The starting design was a 126-residue nanobody directed at a bacterial DUF1883 domain-containing protein, and it sat against the target's β-strands mainly through CDR2 and CDR3. All structures and binding effects described here are computed estimates, and only experiments could confirm them.

Target sequence: MNFLHYELRLKKGDVVEVKIDKQANVQLLDEISFTNYKKGKKYSSIGGLSKDLLVKLTSPYKGLWHLVVDLGGHAGTVKASVQVNKG

Starting nanobody sequence: QVQLQESGGGLVAAGGSLRLSCAASGNIRNINEMGWYRQAPGKERELVASIGSLGSTNYADSVKGRFTISRDNAKNTVYLAMASLKPEDTAVYYCAARVIRRRGGTITLSMDFAYWGQGTQVTVSS

Predicted starting complex, target first:
Amino acid sequence: MNFLHYELRLKKGDVVEVKIDKQANVQLLDEISFTNYKKGKKYSSIGGLSKDLLVKLTSPYKGLWHLVVDLGGHAGTVKASVQVNKG
Amino acid sequence: QVQLQESGGGLVAAGGSLRLSCAASGNIRNINEMGWYRQAPGKERELVASIGSLGSTNYADSVKGRFTISRDNAKNTVYLAMASLKPEDTAVYYCAARVIRRRGGTITLSMDFAYWGQGTQVTVSS
């Protein structure tokens, strides 16, 4: 499955603002969850399917986080613009 | 513009080792991810391994435990250490880079790997 991916070093309370150009899954994944995401295994995330074009995701703890944007396996492309507001 | 230059390919016996290098030049601060893809005759190009700008790695199942991707930020170079090579690893190996666009404090992402090297042949003899 094709996806947009951006690595972010975040602290607790940092807010990731994502503007998308169409409905998409928008998620923050920690290292373990991102590994499982890529393998098609069960994982946890912050976020999910968004019909809103502006998505705000808050990091629950510090670490390396993976911002992932995908179309759930549907055809097409999506563009995403990302800004991080430090908490 | 990003330019990618591969090196380190060649002929090696089964069970042997090789180390591929990919040196990046140009507007390298926009690189989000670099990786190695391979294409064997008659097959589709497949991801072998990739590494993100903050060090996250990804490997194809067929190479886990045998291949290691790493990078040297001072040299803007990504390496693929290949051990326990098998005839099935025979392919042209391509370096590829995914970039971001920056406008002010905002980063724009694309799904495409925008830049590719010319490829380096790896041949593993039985």

Numbering runs sequentially along each chain and follows no antibody scheme. In CDR3, the binder's Ile107 and Leu109 made backbone hydrogen bonds with the target's Val82 and Ala80, much like an added strand. The side chains of binder Ile100, Ile107 and Leu109 gathered on target Tyr6, while binder Met111 lay against target Asn2, Phe3, Leu4 and Thr77.

In CDR2, the backbone of Ser53, Leu54 and Ser56 hydrogen-bonded to target Glu7, and Thr57 and Asn58 reached target Lys38. Asn32 of CDR1 bonded to the backbone of target His5. The binder's framework Lys64 sat near a like charge, target Lys39.

The first trial made the change I107L, and the modelled interface was about as good as before. Like isoleucine, leucine at this CDR3 position packed against target Tyr6 and kept the backbone bond to target Val82. The site appeared to accept either shape of hydrophobic side chain. The starting design remained the current lead.

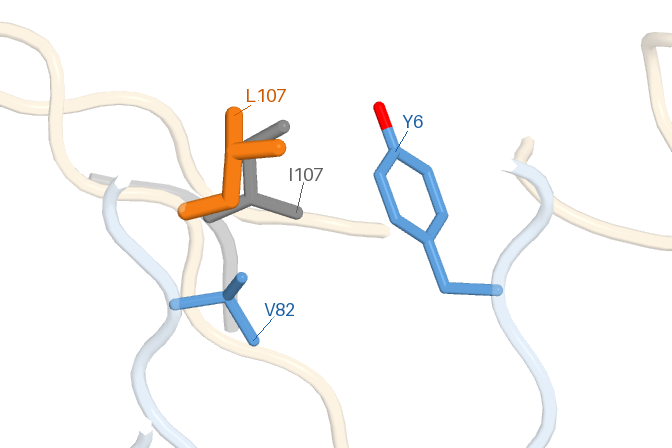
I107L is shown with target Tyr6 and Val82, with the old side chain in gray, the new one in orange and target residues in blue. In every panel, a dashed line is a polar contact in that particular model; the text follows the consensus of the predictions, so the two can differ.

With I107Q, the nanobody was expected to be a weaker binder. The variant could not be placed reliably on the target, so its contacts are unknown. Glutamine puts a polar amide where isoleucine had covered the ring of target Tyr6. Since leucine was tolerated, the loss of hydrophobic character is a plausible cause. The change was dropped.

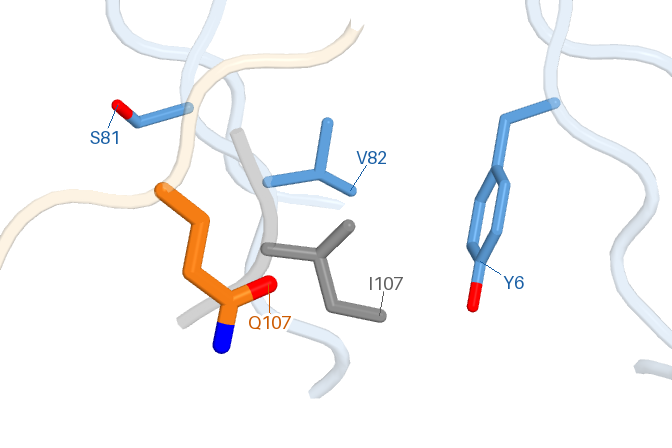
I107Q is laid onto the earlier design's pose, with target Tyr6, Ser81 and Val82.

The next trial combined G52P/I107L/M111K, and the modelled interface deteriorated. No dependable binding arrangement emerged. I107L had been harmless alone, which points toward the other changes without separating them. Proline would restrict the CDR2 backbone where Gly52 had only grazed target Glu7. Lysine would bring a charge to the spot where Met111 had rested on target Phe3, Leu4 and their neighbours. The set was discarded.

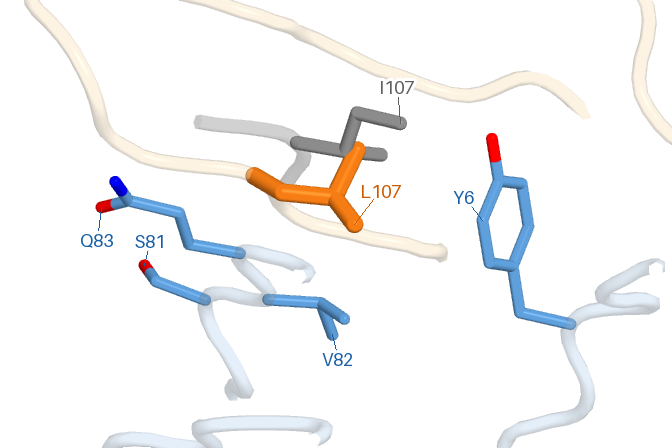
I107L from the combined variant is overlaid on the earlier pose, near target Tyr6, Ser81, Val82 and Gln83.

N32Q/R98E/L109S was expected to be a far weaker binder. Its position on the target was too uncertain to read contacts from. Serine removed most of the side chain with which Leu109 had covered target Leu4, Tyr6 and Val82. Glutamine lengthened the CDR1 residue that had bonded to target His5, and glutamate reversed the charge of CDR3 Arg98, which lay at the fringe of target Phe3 and His5. Any of these could have contributed, and the starting design stayed in place.

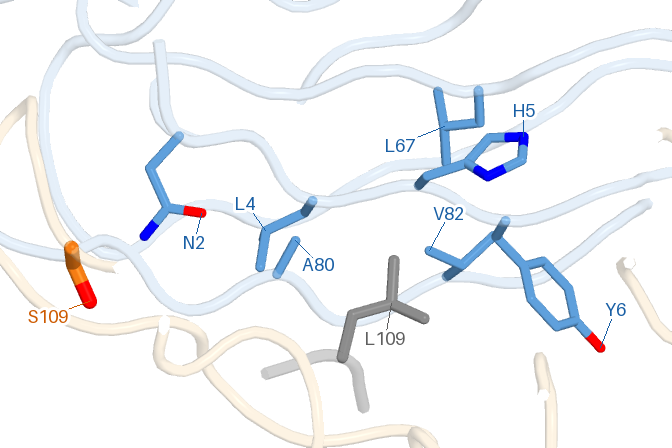
L109S is placed on the earlier pose among target residues including Leu4, Tyr6, Ala80 and Val82.

T108S left the modelled interface essentially level. The binder's Thr108 had hydrogen-bonded to target Ser81, whereas serine only brushed Ala80 and Ser81. Losing that bond at no clear cost suggests it contributed little. Threonine was retained.

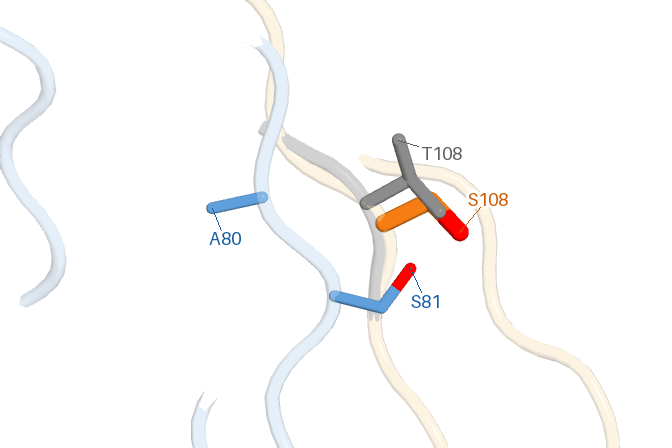
T108S is drawn beside target Ala80 and Ser81.

After L54H in CDR2, the design was expected to be a stronger binder. Leucine had packed against target Glu7, Leu8 and Leu64 and bonded to Glu7 through its backbone. Histidine kept only the packing on Glu7. A polar ring can suit an acidic neighbour, but no new bond appeared, and the contacts do not explain the gain. This variant became the current lead.

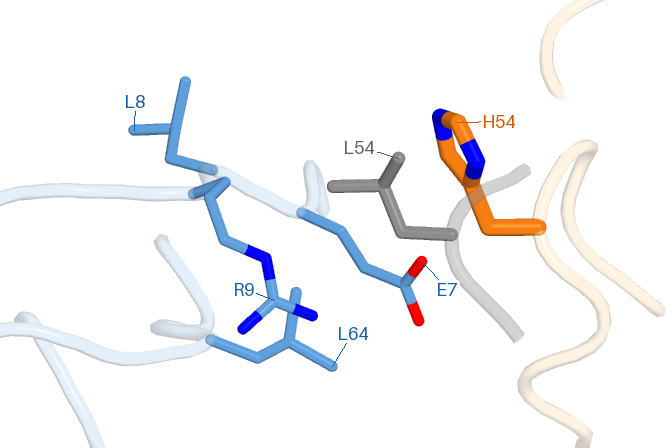
L54H is shown with target Glu7, Leu8, Arg9 and Leu64.

Adding N32V to that lead made no clear difference to the modelled interface. By now the binder's Asn32 was only skimming target His5 and Tyr6, and valine made no lasting contact. Elsewhere, binder His54 gained packing on target His5, and binder Ile100 on target Tyr6. In exchange, the binder lost the bonds from Arg98 to target Asn2 and from Thr108 to target Ser81, along with the packing of Met111 on target Leu71. These shifts may have offset each other, and the change was not kept.

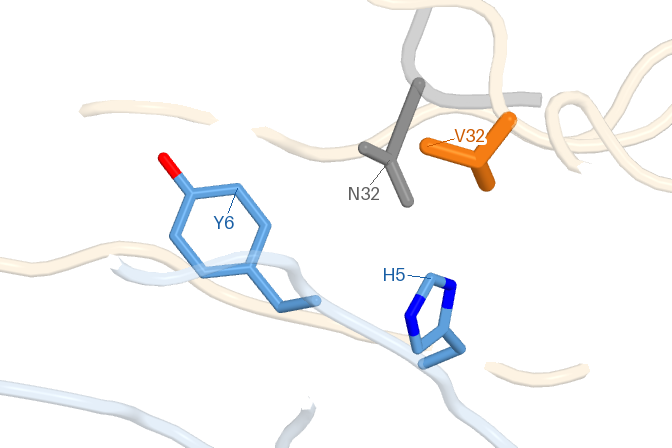
N32V appears next to target His5 and Tyr6.

The modelled interface improved with T57V. In the current lead, this CDR2 threonine had only a glancing contact with target Lys38, and valine, similar in shape but lacking the hydroxyl, had no consistent partner. The gains lay elsewhere: binder His54 packed on target His5, Ile100 packed on target Tyr6, and Asp112 bonded to target Thr77. The effect was probably indirect, perhaps through how the loops settled. The current lead now carried L54H/T57V.

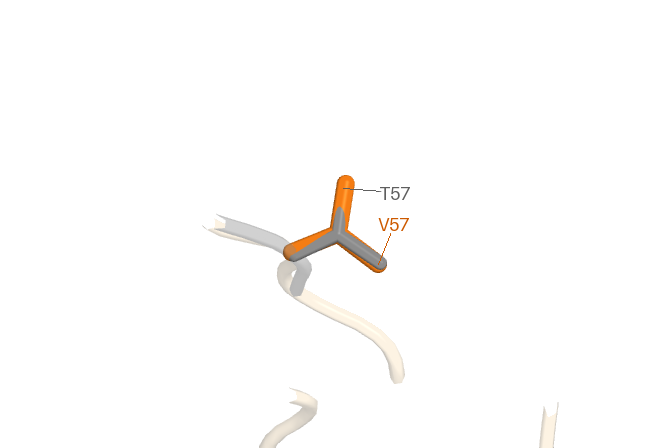
T57V is shown with the old binder laid onto the new pose and no target residue close enough to draw.

S53R came next and was expected to give a weaker binder. Neither the serine nor the arginine held a steady contact with the target in this version of CDR2, so the contacts offer no explanation for the loss. The longer, charged side chain found no partner here, and Ser53 stayed in the current lead.

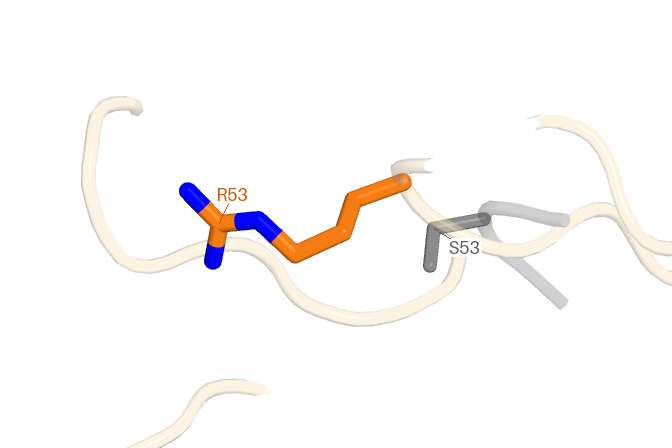
S53R is shown without target residues, as none lies close enough.

Under N58Q/L109V/M111Y, the modelled interface deteriorated sharply. The prediction did not settle on a trustworthy pose. The binder's Asn58 had been marginal, near target Met1 and Asn2, but the CDR3 residues were well engaged. Leu109 had packed on target Leu4 and Tyr6. Met111 had fitted among target Asn2, Phe3, Leu4, Leu71, Thr77 and Val78, with a backbone bond to Val78. A rigid tyrosine ring may fit there less easily than flexible methionine, though this trial could not single out a cause. None of the changes was adopted.

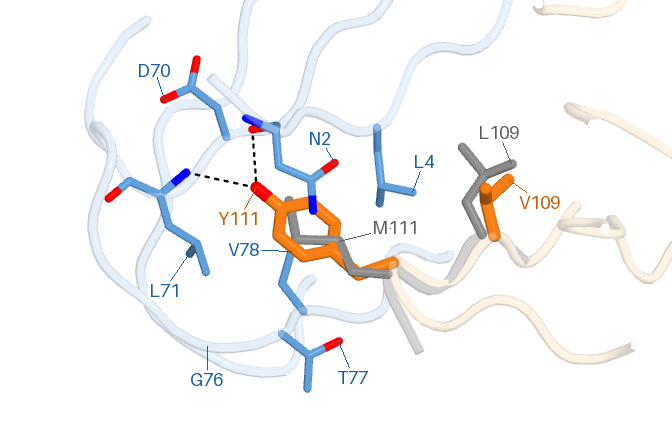
M111Y and L109V are drawn with nearby target residues including Asn2, Leu4, Leu71, Thr77 and Val78.

The S110W variant was expected to bind about as well as the current lead. The small CDR3 serine had made only faint contact with target Leu4, Val78 and Lys79. Tryptophan packed on Lys79, whose long aliphatic stem suits an aromatic ring, but binder Ile100 lost its packing on target Tyr6. The trade apparently brought no net benefit, so the lead was unchanged.

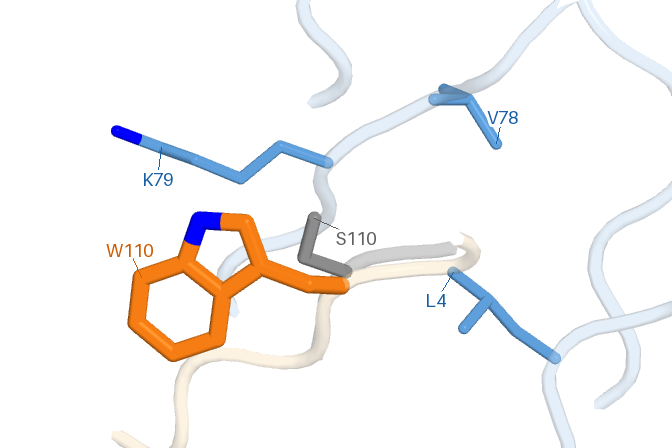
S110W is shown against target Leu4, Val78 and Lys79.

When L109V was tried alone, the modelled interface deteriorated. Valine kept the backbone bond to target Ala80 and the packing on Leu4, but the shorter side chain no longer reached Tyr6. New bonds formed from binder Asn32 to the target His5 backbone and from binder His54 to target Glu7. They apparently did not make up for the lost aromatic contact, and this lead kept its leucine.

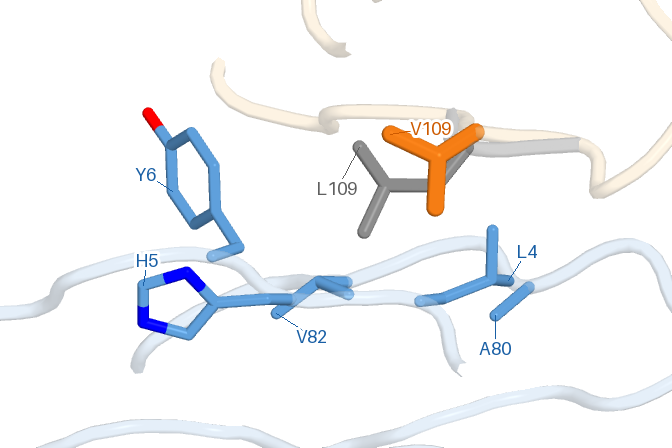
L109V is drawn with target Leu4, His5, Tyr6, Ala80 and Val82.

The combination S53R/H54L/S110W was expected to be a much stronger binder. Where Ser53 had lacked a partner, Arg53 packed on target Tyr6 and hydrogen-bonded to it. It also bonded to target Glu7, both from its own backbone and to the backbone of Glu7. The restored Leu54 gave up histidine's contact with target His5, but regained its backbone bond to Glu7 and its packing on target Leu64. Trp110 again lay on target Lys79.

Nearby, binder Gly55 added a backbone bond to target Glu7, and Asn32 engaged target His5 and Tyr6. Binder Met111 lost packing on target Leu71 and Thr77, and Asp112 on Thr77. On the same lead, S53R alone had been unfavorable and S110W alone neutral, so the changes seem to have depended on one another. Leu54 may have seated CDR2 where arginine could reach the target, but no variant isolated that. The current lead became the starting design plus S53R/T57V/S110W.

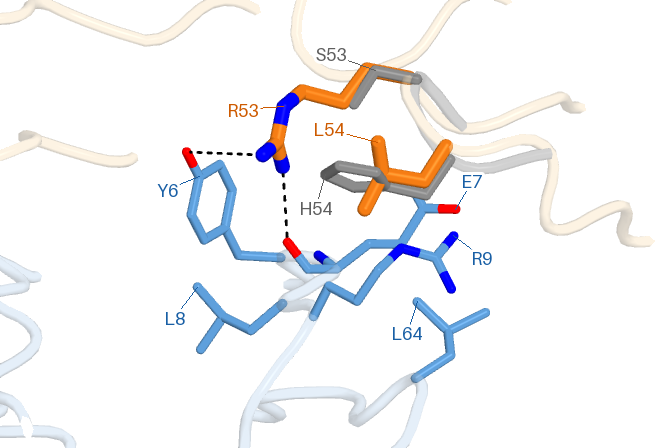
H54L and S53R are shown with the old binder laid onto the new pose, beside target Tyr6, Glu7, Leu8, Arg9 and Leu64.

On this lead, N32T was expected to yield a weaker binder. Threonine still packed on target Tyr6 but lost asparagine's bond to the His5 backbone, and binder Arg98 lost its bond to the target Phe3 backbone. Added packing of binder Ile107 on target Val82 and Met111 on target Leu71 seemingly did not compensate. Asparagine's amide appears to matter when it is engaged, which would also explain why valine was tolerated while Asn32 was barely in contact. Asn32 was kept.

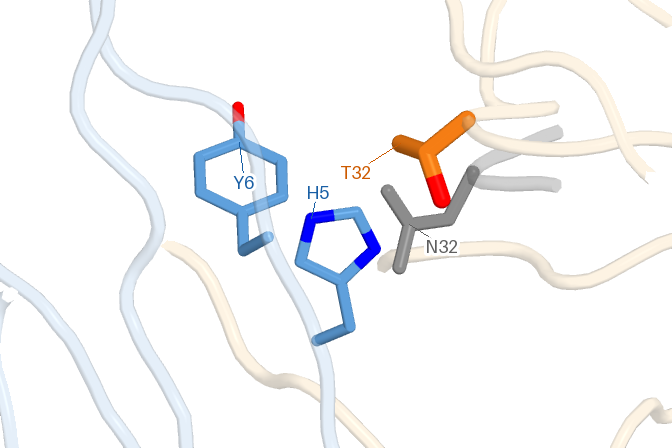
N32T is shown alongside target His5 and Tyr6.

L109V was then tried on the current lead, and the modelled interface improved. Valine gave up leucine's contact with target Val82, but this time it packed on both Leu4 and Tyr6 and held the backbone bond to Ala80. Binder Met111 regained target Thr77, while Asn32 lost its packing on Tyr6. Valine's branched shape favors a strand conformation, which may pay off as long as it still reaches Tyr6, as it had failed to do earlier. The change was carried forward.

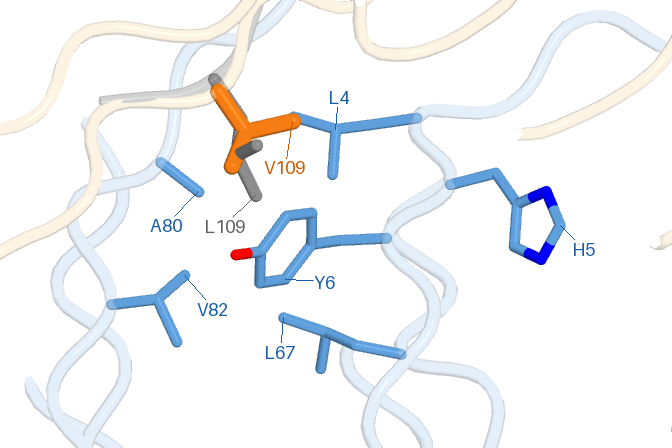
L109V is drawn among target Leu4, His5, Tyr6, Leu67, Ala80 and Val82.

G55A/G105R/T108P was expected to be a far weaker binder. No credible pose was obtained. The binder's Gly55 had bonded to target Glu7 through its backbone, Gly105 had lightly touched target Val82 and Gln83, and Thr108 had packed on target Lys79. Replacing glycines can strain tight turns, and proline could distort the CDR3 stretch that pairs with the target strand. Their separate effects are unknown, and the current lead stood.

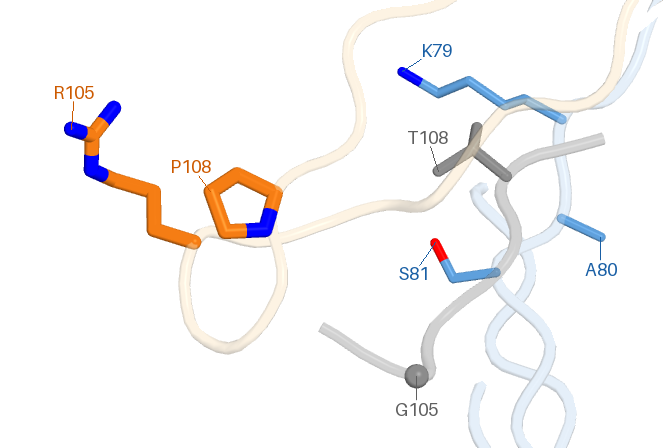
G105R and T108P are superimposed on the earlier pose, with target Lys79, Ala80 and Ser81.

The best design overall carried S53R/T57V/L109V/S110W. It was expected to be a far stronger binder than the starting nanobody, and its interface was modelled with confidence.

Final nanobody sequence: QVQLQESGGGLVAAGGSLRLSCAASGNIRNINEMGWYRQAPGKERELVASIGRLGSVNYADSVKGRFTISRDNAKNTVYLAMASLKPEDTAVYYCAARVIRRRGGTITVWMDFAYWGQGTQVTVSS

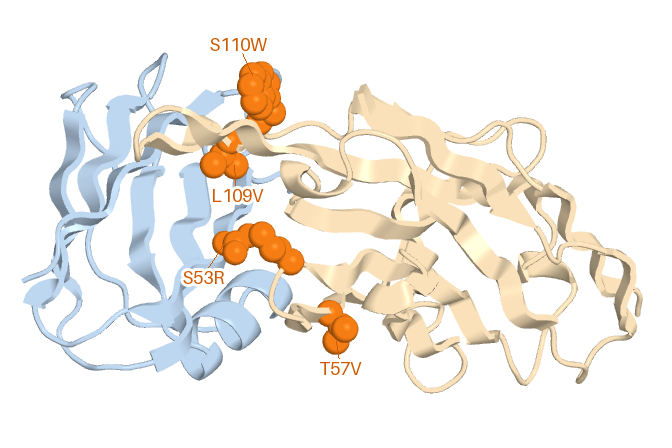
The whole final complex has the target in pale blue, the binder in pale orange and the side chains that differ from the start as orange spheres.

For this target, the predictions favor a CDR3 whose backbone pairs with target Val78, Ala80 and Val82 through binder positions 111, 109 and 107. They favor hydrophobic side chains over the target's Leu4 and Tyr6: isoleucine or leucine at 107, leucine or valine at 109 provided it reaches Tyr6, and methionine at 111, which was never replaced alone. Tryptophan at 110 can rest on target Lys79, though it brought no gain by itself.

The other predicted anchor is target Glu7, held by the CDR2 backbone from positions 53 to 56. Here the models favor Arg53 in the company of Leu54 and Trp110, with valine at 57 and Asn32 bonded to the target His5 backbone. They disfavor a polar residue at 107 and the loss of an engaged Asn32. Proline in these loops, serine at 109, and lysine or tyrosine at 111 also warrant caution, although each was tested only in an unfavorable combination.